The binder covered a largely helical face of the penicillinase repressor from Halobacteria, where aromatic and aliphatic side chains lay among charged ones.

Target sequence: MTMRDQIWNAALEQLVAKGKFKAAEVMDELDLSERQRQTVRRTLRQLEEQGWLSRESKQSGIWRLGKKGRMLLNVSEDTIDESRE

Starting binder: MEEEERRRRREEAMTLLIDALREVEHMGREMGASSSMIKMFFAVVARMAGRRYGNLIPRNRIDAILEFFGEEVEEEEE

A model of the two together, with the target as the first chain:
């Protein structure tokens, strides 16, 4: 499992649990040092560019699930809750 | 009556979980997600099913389904 995969997994876990995260929370969960901060930030920006993550504001540093991730989870939830009809 | 209904609802819930995982795999690939990302979404879907159907589907059955889909995704990507 690459560091990029570890970062994404930790981020997704936070998004599922709380709906948002900051890069520091991912670094804490993975026990990463300050020297790895740029790798984390670069990975999060790449995921944002691809549509998997989004930010409300660059100043807040708060990351949320991007459009692609929301589409996947909405379809999954609709399928699992199909008996609601 | 109650036991038969519970068994039928368990089977239905397992079918819904499997269908949701197939949808995640299909849509994830269409969106360009890697196999690793798809597997992580599998874990999220399994948690949803556990929260919704945890009184019907034993956790070990959910885990077995997750393992099967994870292996299938890895085999396809190579």
């Amino acid at each position: 499992m690459t560091m990029r995969d570890q970062i994404w997994n930790a981020a997704l876990e936070q998004l599922v649990a709380k709906g948002k995260f900051k890069a520091a929370e991912v670094m804490d969960e993975l026990d990463l040092s300050e020297r790895q901060r740029q790798t984390v930030r670069r990975t999060l920006r790449q995921l944002e560019e691809q549509g998997w993550l989004s930010r409300e504001s660059k100043q807040s540093g708060i990351w949320r699930l991007g459009k692609k991730g929301r589409m996947l989870l909405n379809v999954s939830e609709d399928t699992i809750d199909e008996s609601r009809e | 009556m109650e036991e038969e209904e519970r068994r039928r609802r368990r089977e239905e819930a397992m079918t819904l979980l499997i269908d949701a995982l197939r949808e995640v795999e299909h849509m994830g690939r269409e969106m360009g997600a890697s196999s690793s990302m798809i597997k992580m979404f599998f874990a999220v879907v399994a948690r949803m099913a556990g929260r919704r159907y945890g009184n019907l589907i034993p956790r070990n059955r959910i885990d077995a389904i997750l393992e099967f889909f994870g292996e299938e995704v890895e085999e396809e990507e190579e």

Two binder helices and their connecting loop met this surface. The first helix ran along target residues from Lys68 to Glu82, while the second reached from Asp5 and Trp8 across to Asp81. All structures and binding effects here were computed, not measured, and may be mistaken. Each variant edited the best binder so far, the baseline, and its edits were discarded unless noted.

## Variant 1

Arg47→Met with Tyr53→Phe was predicted to diminish binding. On the second helix, Arg47 had formed a salt bridge with target Glu13, and Tyr53 had hydrogen-bonded to the backbone of target Ile80. Neither replacement could make the same bond, but their separate effects were unresolved.

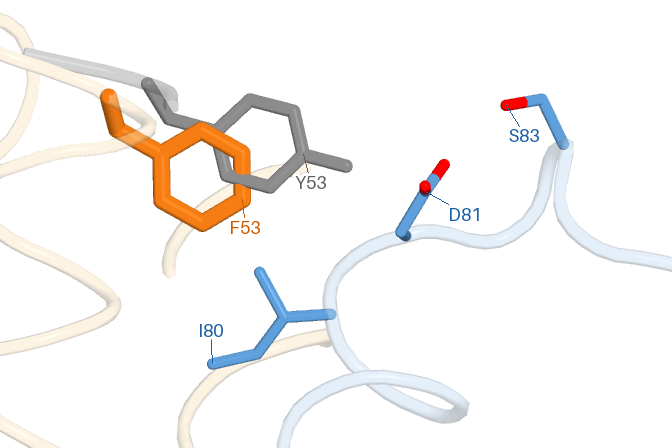
Tyr53→Phe near target Ile80, Asp81 and Ser83, with the old side chain gray, the new one orange and target residues blue. In every panel, a dashed line is a polar contact in that particular model; the text counts only contacts that most of the models share.

## Variant 2

With Met31→Leu and Phe41→Leu, predicted affinity fell. Met31, on the first helix, had touched target Trp52, Lys68, Met71 and Leu72. Phe41, on the second, had nestled among target Trp8, Leu12, Trp52, Gly69, Leu72 and Leu73. Leucine may have lacked the reach for either site.

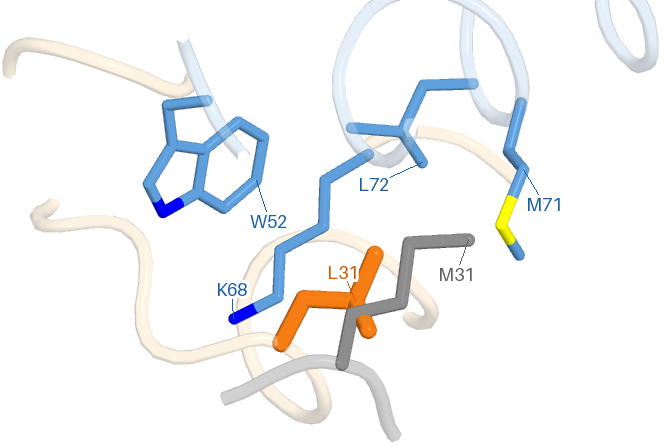
Met31→Leu beside target Trp52, Lys68, Met71 and Leu72.

## Variant 3

Met27→Tyr and Gly28→Ile were predicted to diminish binding sharply. Met27 had rested against target Met71, Leu72 and Val75, while Gly28 only grazed Leu72. The added bulk may have crowded the first helix against the target, though no reliable complex emerged to show this.

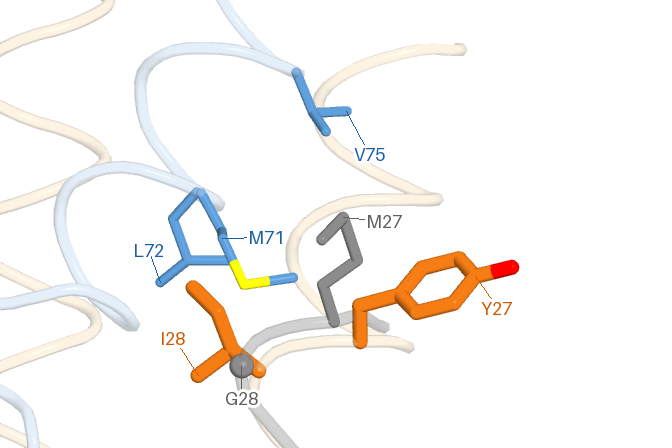
Met27→Tyr and Gly28→Ile, overlaid on the baseline pose, near target Met71, Leu72 and Val75.

## Variant 4

Predicted affinity fell after Ala33→Leu and Val44→Ile. Ala33, in the loop, had touched target Trp52, and Val44, on the second helix, had met target Leu12, Val16 and Leu73. Both edits enlarged nonpolar side chains, suggesting that at least one site had little spare room.

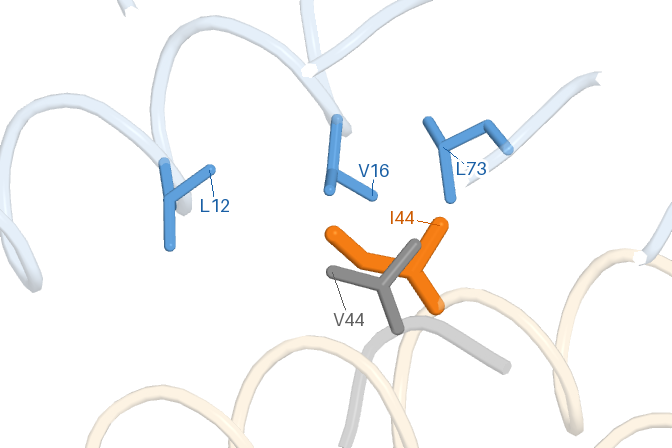
Val44→Ile beside target Leu12, Val16 and Leu73.

## Variant 5

Asp19→Gln, Val24→Leu and Phe41→His brought a steep fall in predicted affinity. Asp19 had only brushed target Thr79, as Val24 had Leu72 and Ser76. The likeliest cause was histidine, whose smaller, polar ring would poorly suit the hydrophobic pocket around Phe41.

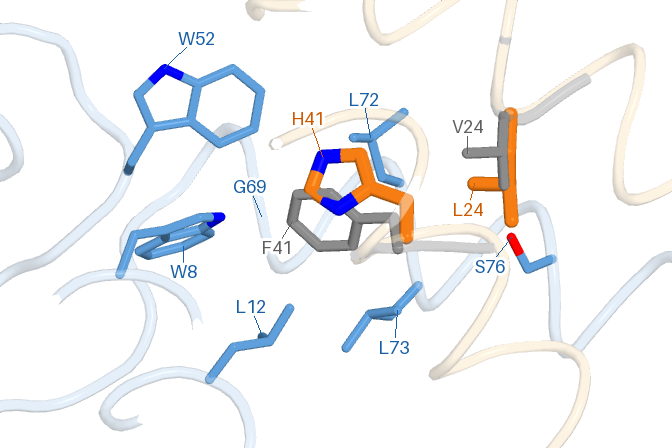
Phe41→His and Val24→Leu, overlaid on the baseline pose, near target Trp8, Trp52, Leu72 and Ser76.

## Variant 6

Phe41→Tyr with Val44→Ala was predicted to diminish binding greatly. Tyrosine kept the ring but added a hydroxyl, which is costly to bury without a partner. Alanine probably gave up some of valine's contact with target Leu12, Val16 and Leu73.

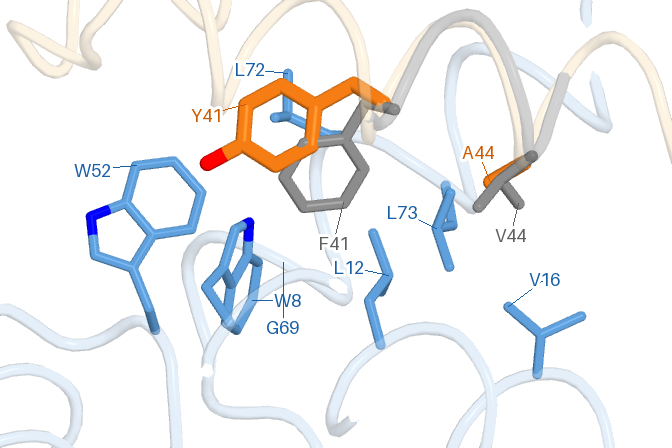
Phe41→Tyr and Val44→Ala, overlaid on the baseline pose, among target Trp8, Leu12, Val16 and Leu73.

## Variant 7

Asp19→Glu, Arg52→Glu and Tyr53→Phe sent predicted affinity far lower. Arg52, on the second helix, had lain against target Ile80 and paired with Asp81. Reversing its charge plausibly turned attraction into repulsion, although the other edits may have contributed.

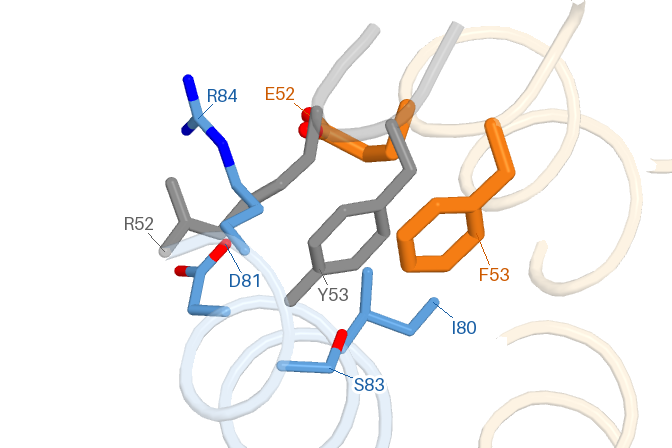
Arg52→Glu and Tyr53→Phe near target Ile80, Asp81, Ser83 and Arg84.

## Variant 8

Predicted affinity dropped sharply with Met37→Trp, Val44→Asn and Ala49→Leu, all on the second helix. Flexible Met37 had fitted against target Trp8 and Trp52, where a rigid double ring might not. Asparagine put an amide in the nonpolar site of Val44, while Ala49 had scarcely reached target Ile80.

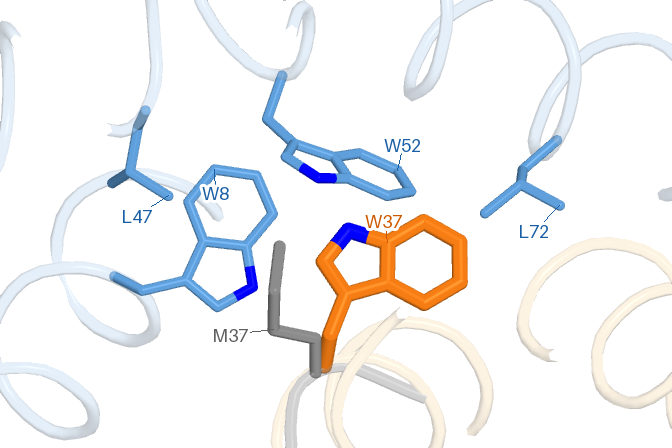
Met37→Trp, overlaid on the baseline pose, near target Trp8, Leu47, Trp52 and Leu72.

## Variant 9

Val24→Trp and Met37→Val were predicted to diminish binding severely. Tryptophan may have been too large for the gap beside target Leu72 and Ser76, and valine too short to reach target Trp8 and Trp52. The complex was too uncertain to distinguish these explanations.

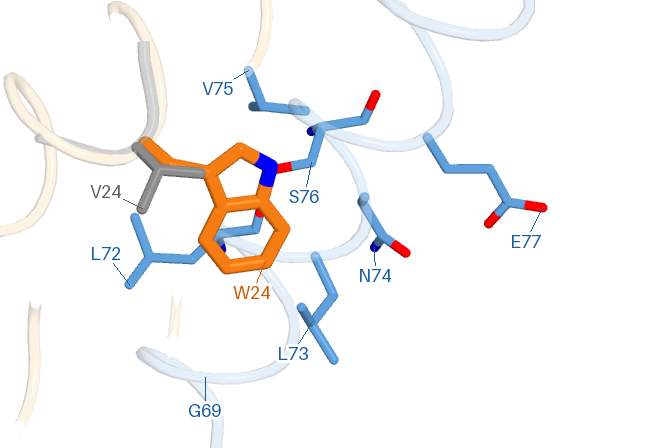
Val24→Trp, overlaid on the baseline pose, beside the target stretch from Gly69 to Glu77.

## Variant 10

Met27→Ile with Met40→Ser was predicted to boost binding greatly. Ile27 kept contact with target Leu72 and Val75 but left Met71. On the second helix, Met40 had lain against target Asp5, Trp8 and Asn9, whereas Ser40 hydrogen-bonded to Trp8. A small hydroxyl group may have suited this partly polar edge better, though neither edit was tested alone. Both entered the baseline.

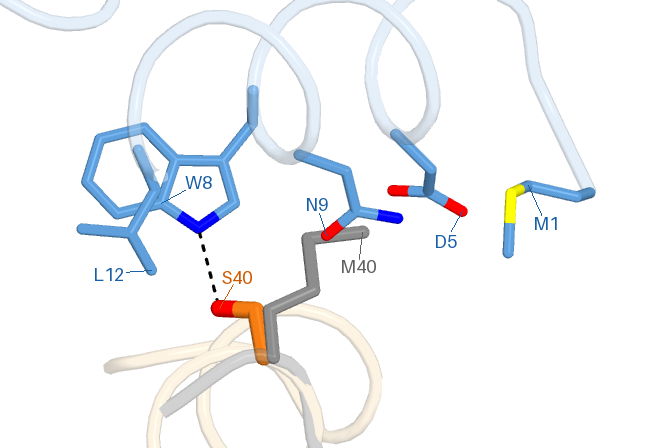
Met40→Ser near target Asp5, Trp8 and Asn9.

## Variant 11

After Glu23→Met, Gly28→Asp and Arg52→Glu, predicted affinity fell steeply. Glu23, on the first helix, had touched target Val75 and hydrogen-bonded to Thr79, a bond methionine would be unlikely to preserve. The other edits placed negative charges beside target Leu72 and Asp81, both probably unwelcoming neighbors.

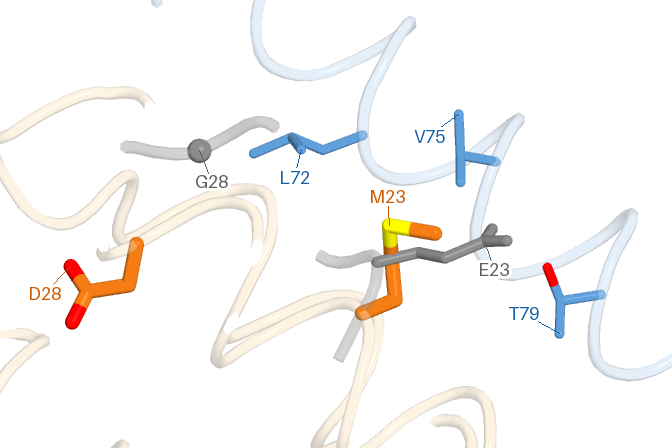
Glu23→Met and Gly28→Asp, overlaid on the baseline pose, near target Leu72, Val75 and Thr79.

## Variant 12

Phe41→Glu and Arg52→Lys were predicted to diminish binding drastically. Lysine retained a positive charge for target Asp81, making it the milder change. Glutamate put a carboxylate into the pocket lined by target Trp8, Leu12 and Trp52, probably at a heavy cost in lost hydration.

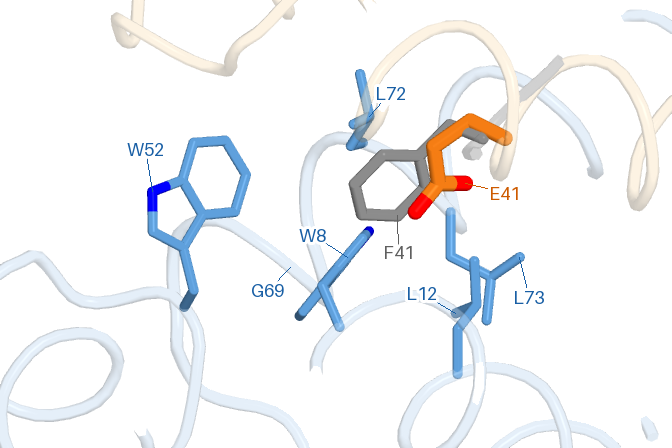
Phe41→Glu among target Trp8, Leu12, Trp52, Leu72 and Leu73.

## Variant 13

A large fall in predicted affinity followed Ala33→Thr, Phe41→Tyr and Ala49→Val. The alanines, next to target Trp52 and Ile80 respectively, gave way to β-branched residues that need more room. Tyrosine's second appearance, now with Val44 intact, added to the suspicion that the pocket disfavored a hydroxyl.

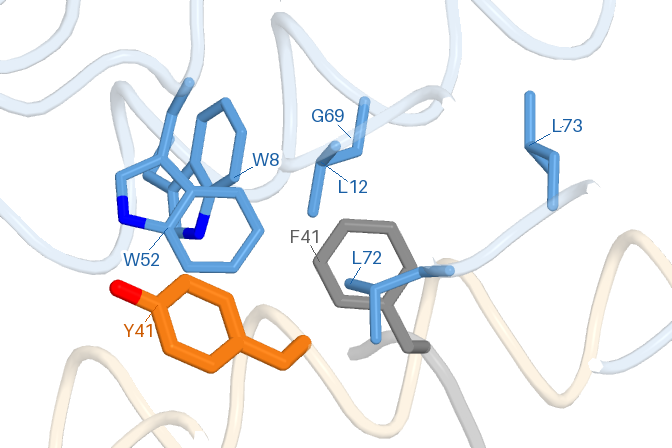
Phe41→Tyr among target Trp8, Leu12, Trp52, Leu72 and Leu73.

## Variant 14

With Glu23→Gln and Met31→Glu, predicted affinity rose. Gln23 preserved the contact with target Val75 and the hydrogen bond to Thr79. Glu31 lost target Leu72 but still touched Trp52, Lys68 and Met71, kept the backbone hydrogen bond to Lys68, and added a salt bridge to it. That charge pairing, unavailable to methionine or leucine, offered a plausible explanation. Elsewhere, binder Met37 gained target Leu47, while binder Met48 lost Ser76. Both edits were kept.

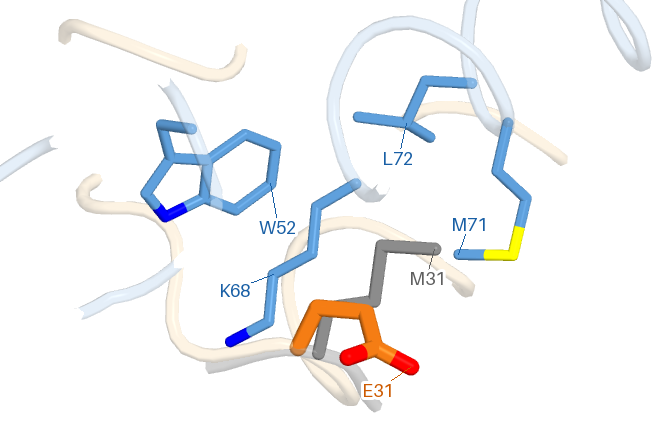
Met31→Glu beside target Trp52, Lys68, Met71 and Leu72.

## Variant 15

Ser36→Leu, Phe41→Leu and Tyr53→Asn were predicted to diminish binding strongly. Leu36, on the second helix, kept target Asp5 and added Met1. However, Leu41 held only target Trp8 and Leu12, apparently underfilling the pocket, and Asn53 made no lasting contact where tyrosine had met target Ile80. Binder Ser40 also lost its hydrogen bond, and new contacts along the first helix evidently did not compensate.

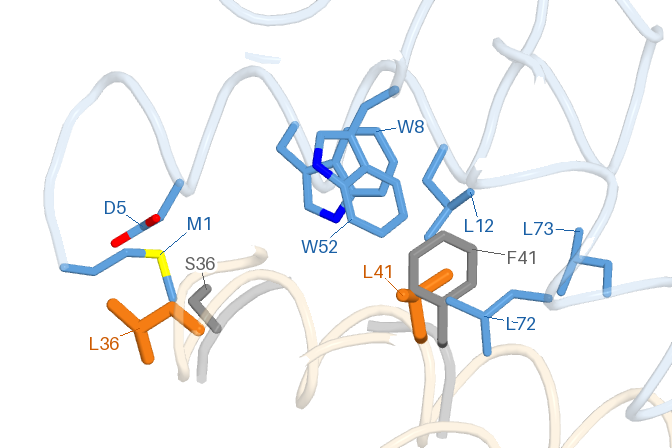
Phe41→Leu and Ser36→Leu near target Met1, Asp5, Trp8, Leu12 and Trp52.

## Variant 16

Predicted affinity fell with Leu16→Ile and Arg52→Leu. On the first helix, Ile16 traded contact with target Glu82 for Thr79 and Ile80. Leu52 still touched target Ile80 and Asp81 but formed no salt bridge, suggesting that nonpolar contact could not replace the charge pair. Binder Met37 and Met48 also lost target Leu47 and Leu73, respectively, though Met48 regained Ser76.

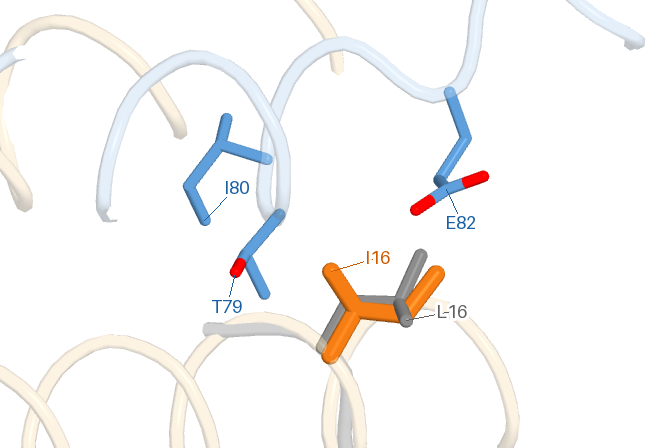
Leu16→Ile near target Thr79, Ile80 and Glu82.

## Variant 17

Leu17→Lys with Arg47→Gln was predicted to diminish binding greatly. Leu17, on the first helix, had leaned on target Ile80, a poor partner for a charge. Glutamine, like methionine earlier, could not supply the salt bridge to target Glu13. Either change could have accounted for the result.

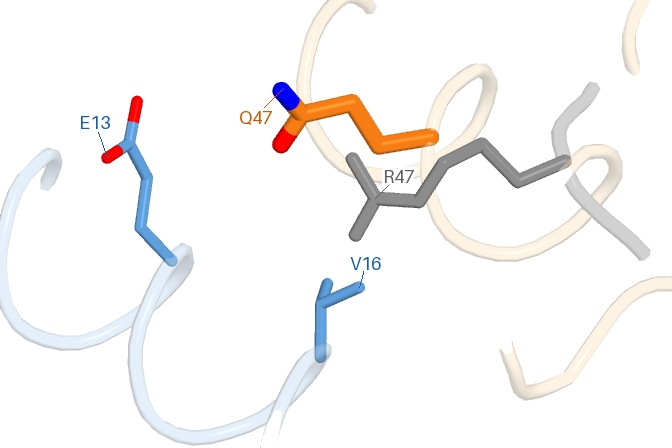
Arg47→Gln near target Glu13 and Val16.

## Variant 18

Val24→Asn and Ala33→Gly produced a sharp fall in predicted affinity. Asparagine put a polar group where valine had met target Leu72. Glycine removed the methyl group resting on target Trp52 and may also have loosened the loop.

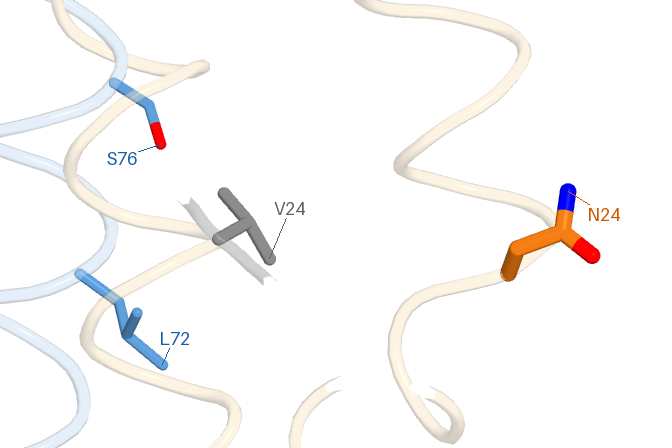
Val24→Asn, overlaid on the baseline pose, near target Leu72 and Ser76.

## Variant 19

Glu12→Arg, Asp19→Lys and Tyr53→Phe were predicted to boost binding. Lys19 lay against target Thr79 and formed a salt bridge with Glu82. Arg12 just reached Glu82, where glutamate had made no lasting contact. Exchanging two acids for bases probably suited this acidic end of the target.

Phe53 gave up the hydrogen bond but kept target Ile80 and added Ser83, suggesting that the hydroxyl was dispensable here and that Arg47→Met and Arg52→Glu better explained variants 1 and 7. Binder Leu16 also gained target Ser83, and binder Ala20 and Val45 gained Ser76. All three edits were kept.

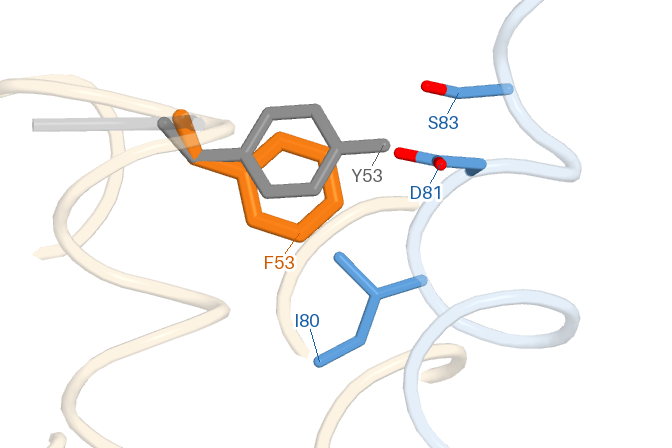
Tyr53→Phe near target Ile80, Asp81 and Ser83.

## The resulting binder

Variant 19 was the best design overall, with a confidently modelled interface and predicted affinity far above that of the start. It carried Glu12→Arg, Asp19→Lys, Glu23→Gln, Met27→Ile, Met31→Glu, Met40→Ser and Tyr53→Phe.

Final binder: MEEEERRRRRERAMTLLIKALRQVEHIGREEGASSSMIKSFFAVVARMAGRRFGNLIPRNRIDAILEFFGEEVEEEEE

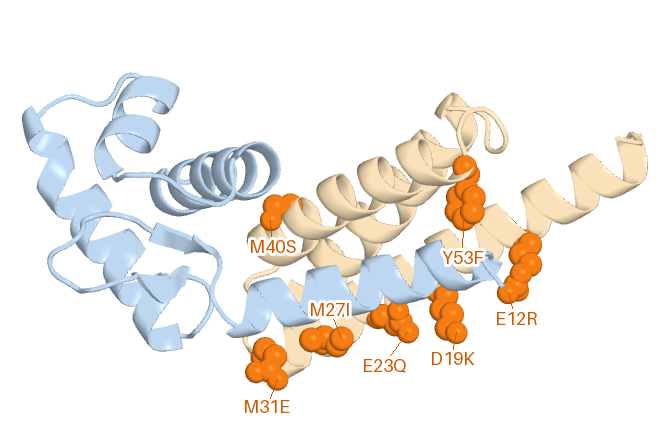
The final complex, with the target pale blue, the binder pale orange and side chains that differ from the start as orange spheres.

Because edits always came in groups, individual preferences remained inferences. The predictions favored a closely fitted nonpolar center: binder Phe41 in the pocket bounded by target Trp8, Leu12, Trp52, Leu72 and Leu73, supported by Met37, Val44 and Met48. They also favored compact Val24 and Ile27 against target Leu72, Ala33 against Trp52, and a ring at binder position 53 against Ile80.

Around that center, the predictions favored complementary polar groups. Binder Lys19, Glu31, Arg47 and Arg52 paired with target Glu82, Lys68, Glu13 and Asp81, respectively, while binder Gln23 and Ser40 hydrogen-bonded to Thr79 and Trp8. The changes to avoid, by these predictions, were smaller or more polar replacements for Phe41, added bulk at binder positions 24, 28 and 33, and loss of either arginine salt bridge.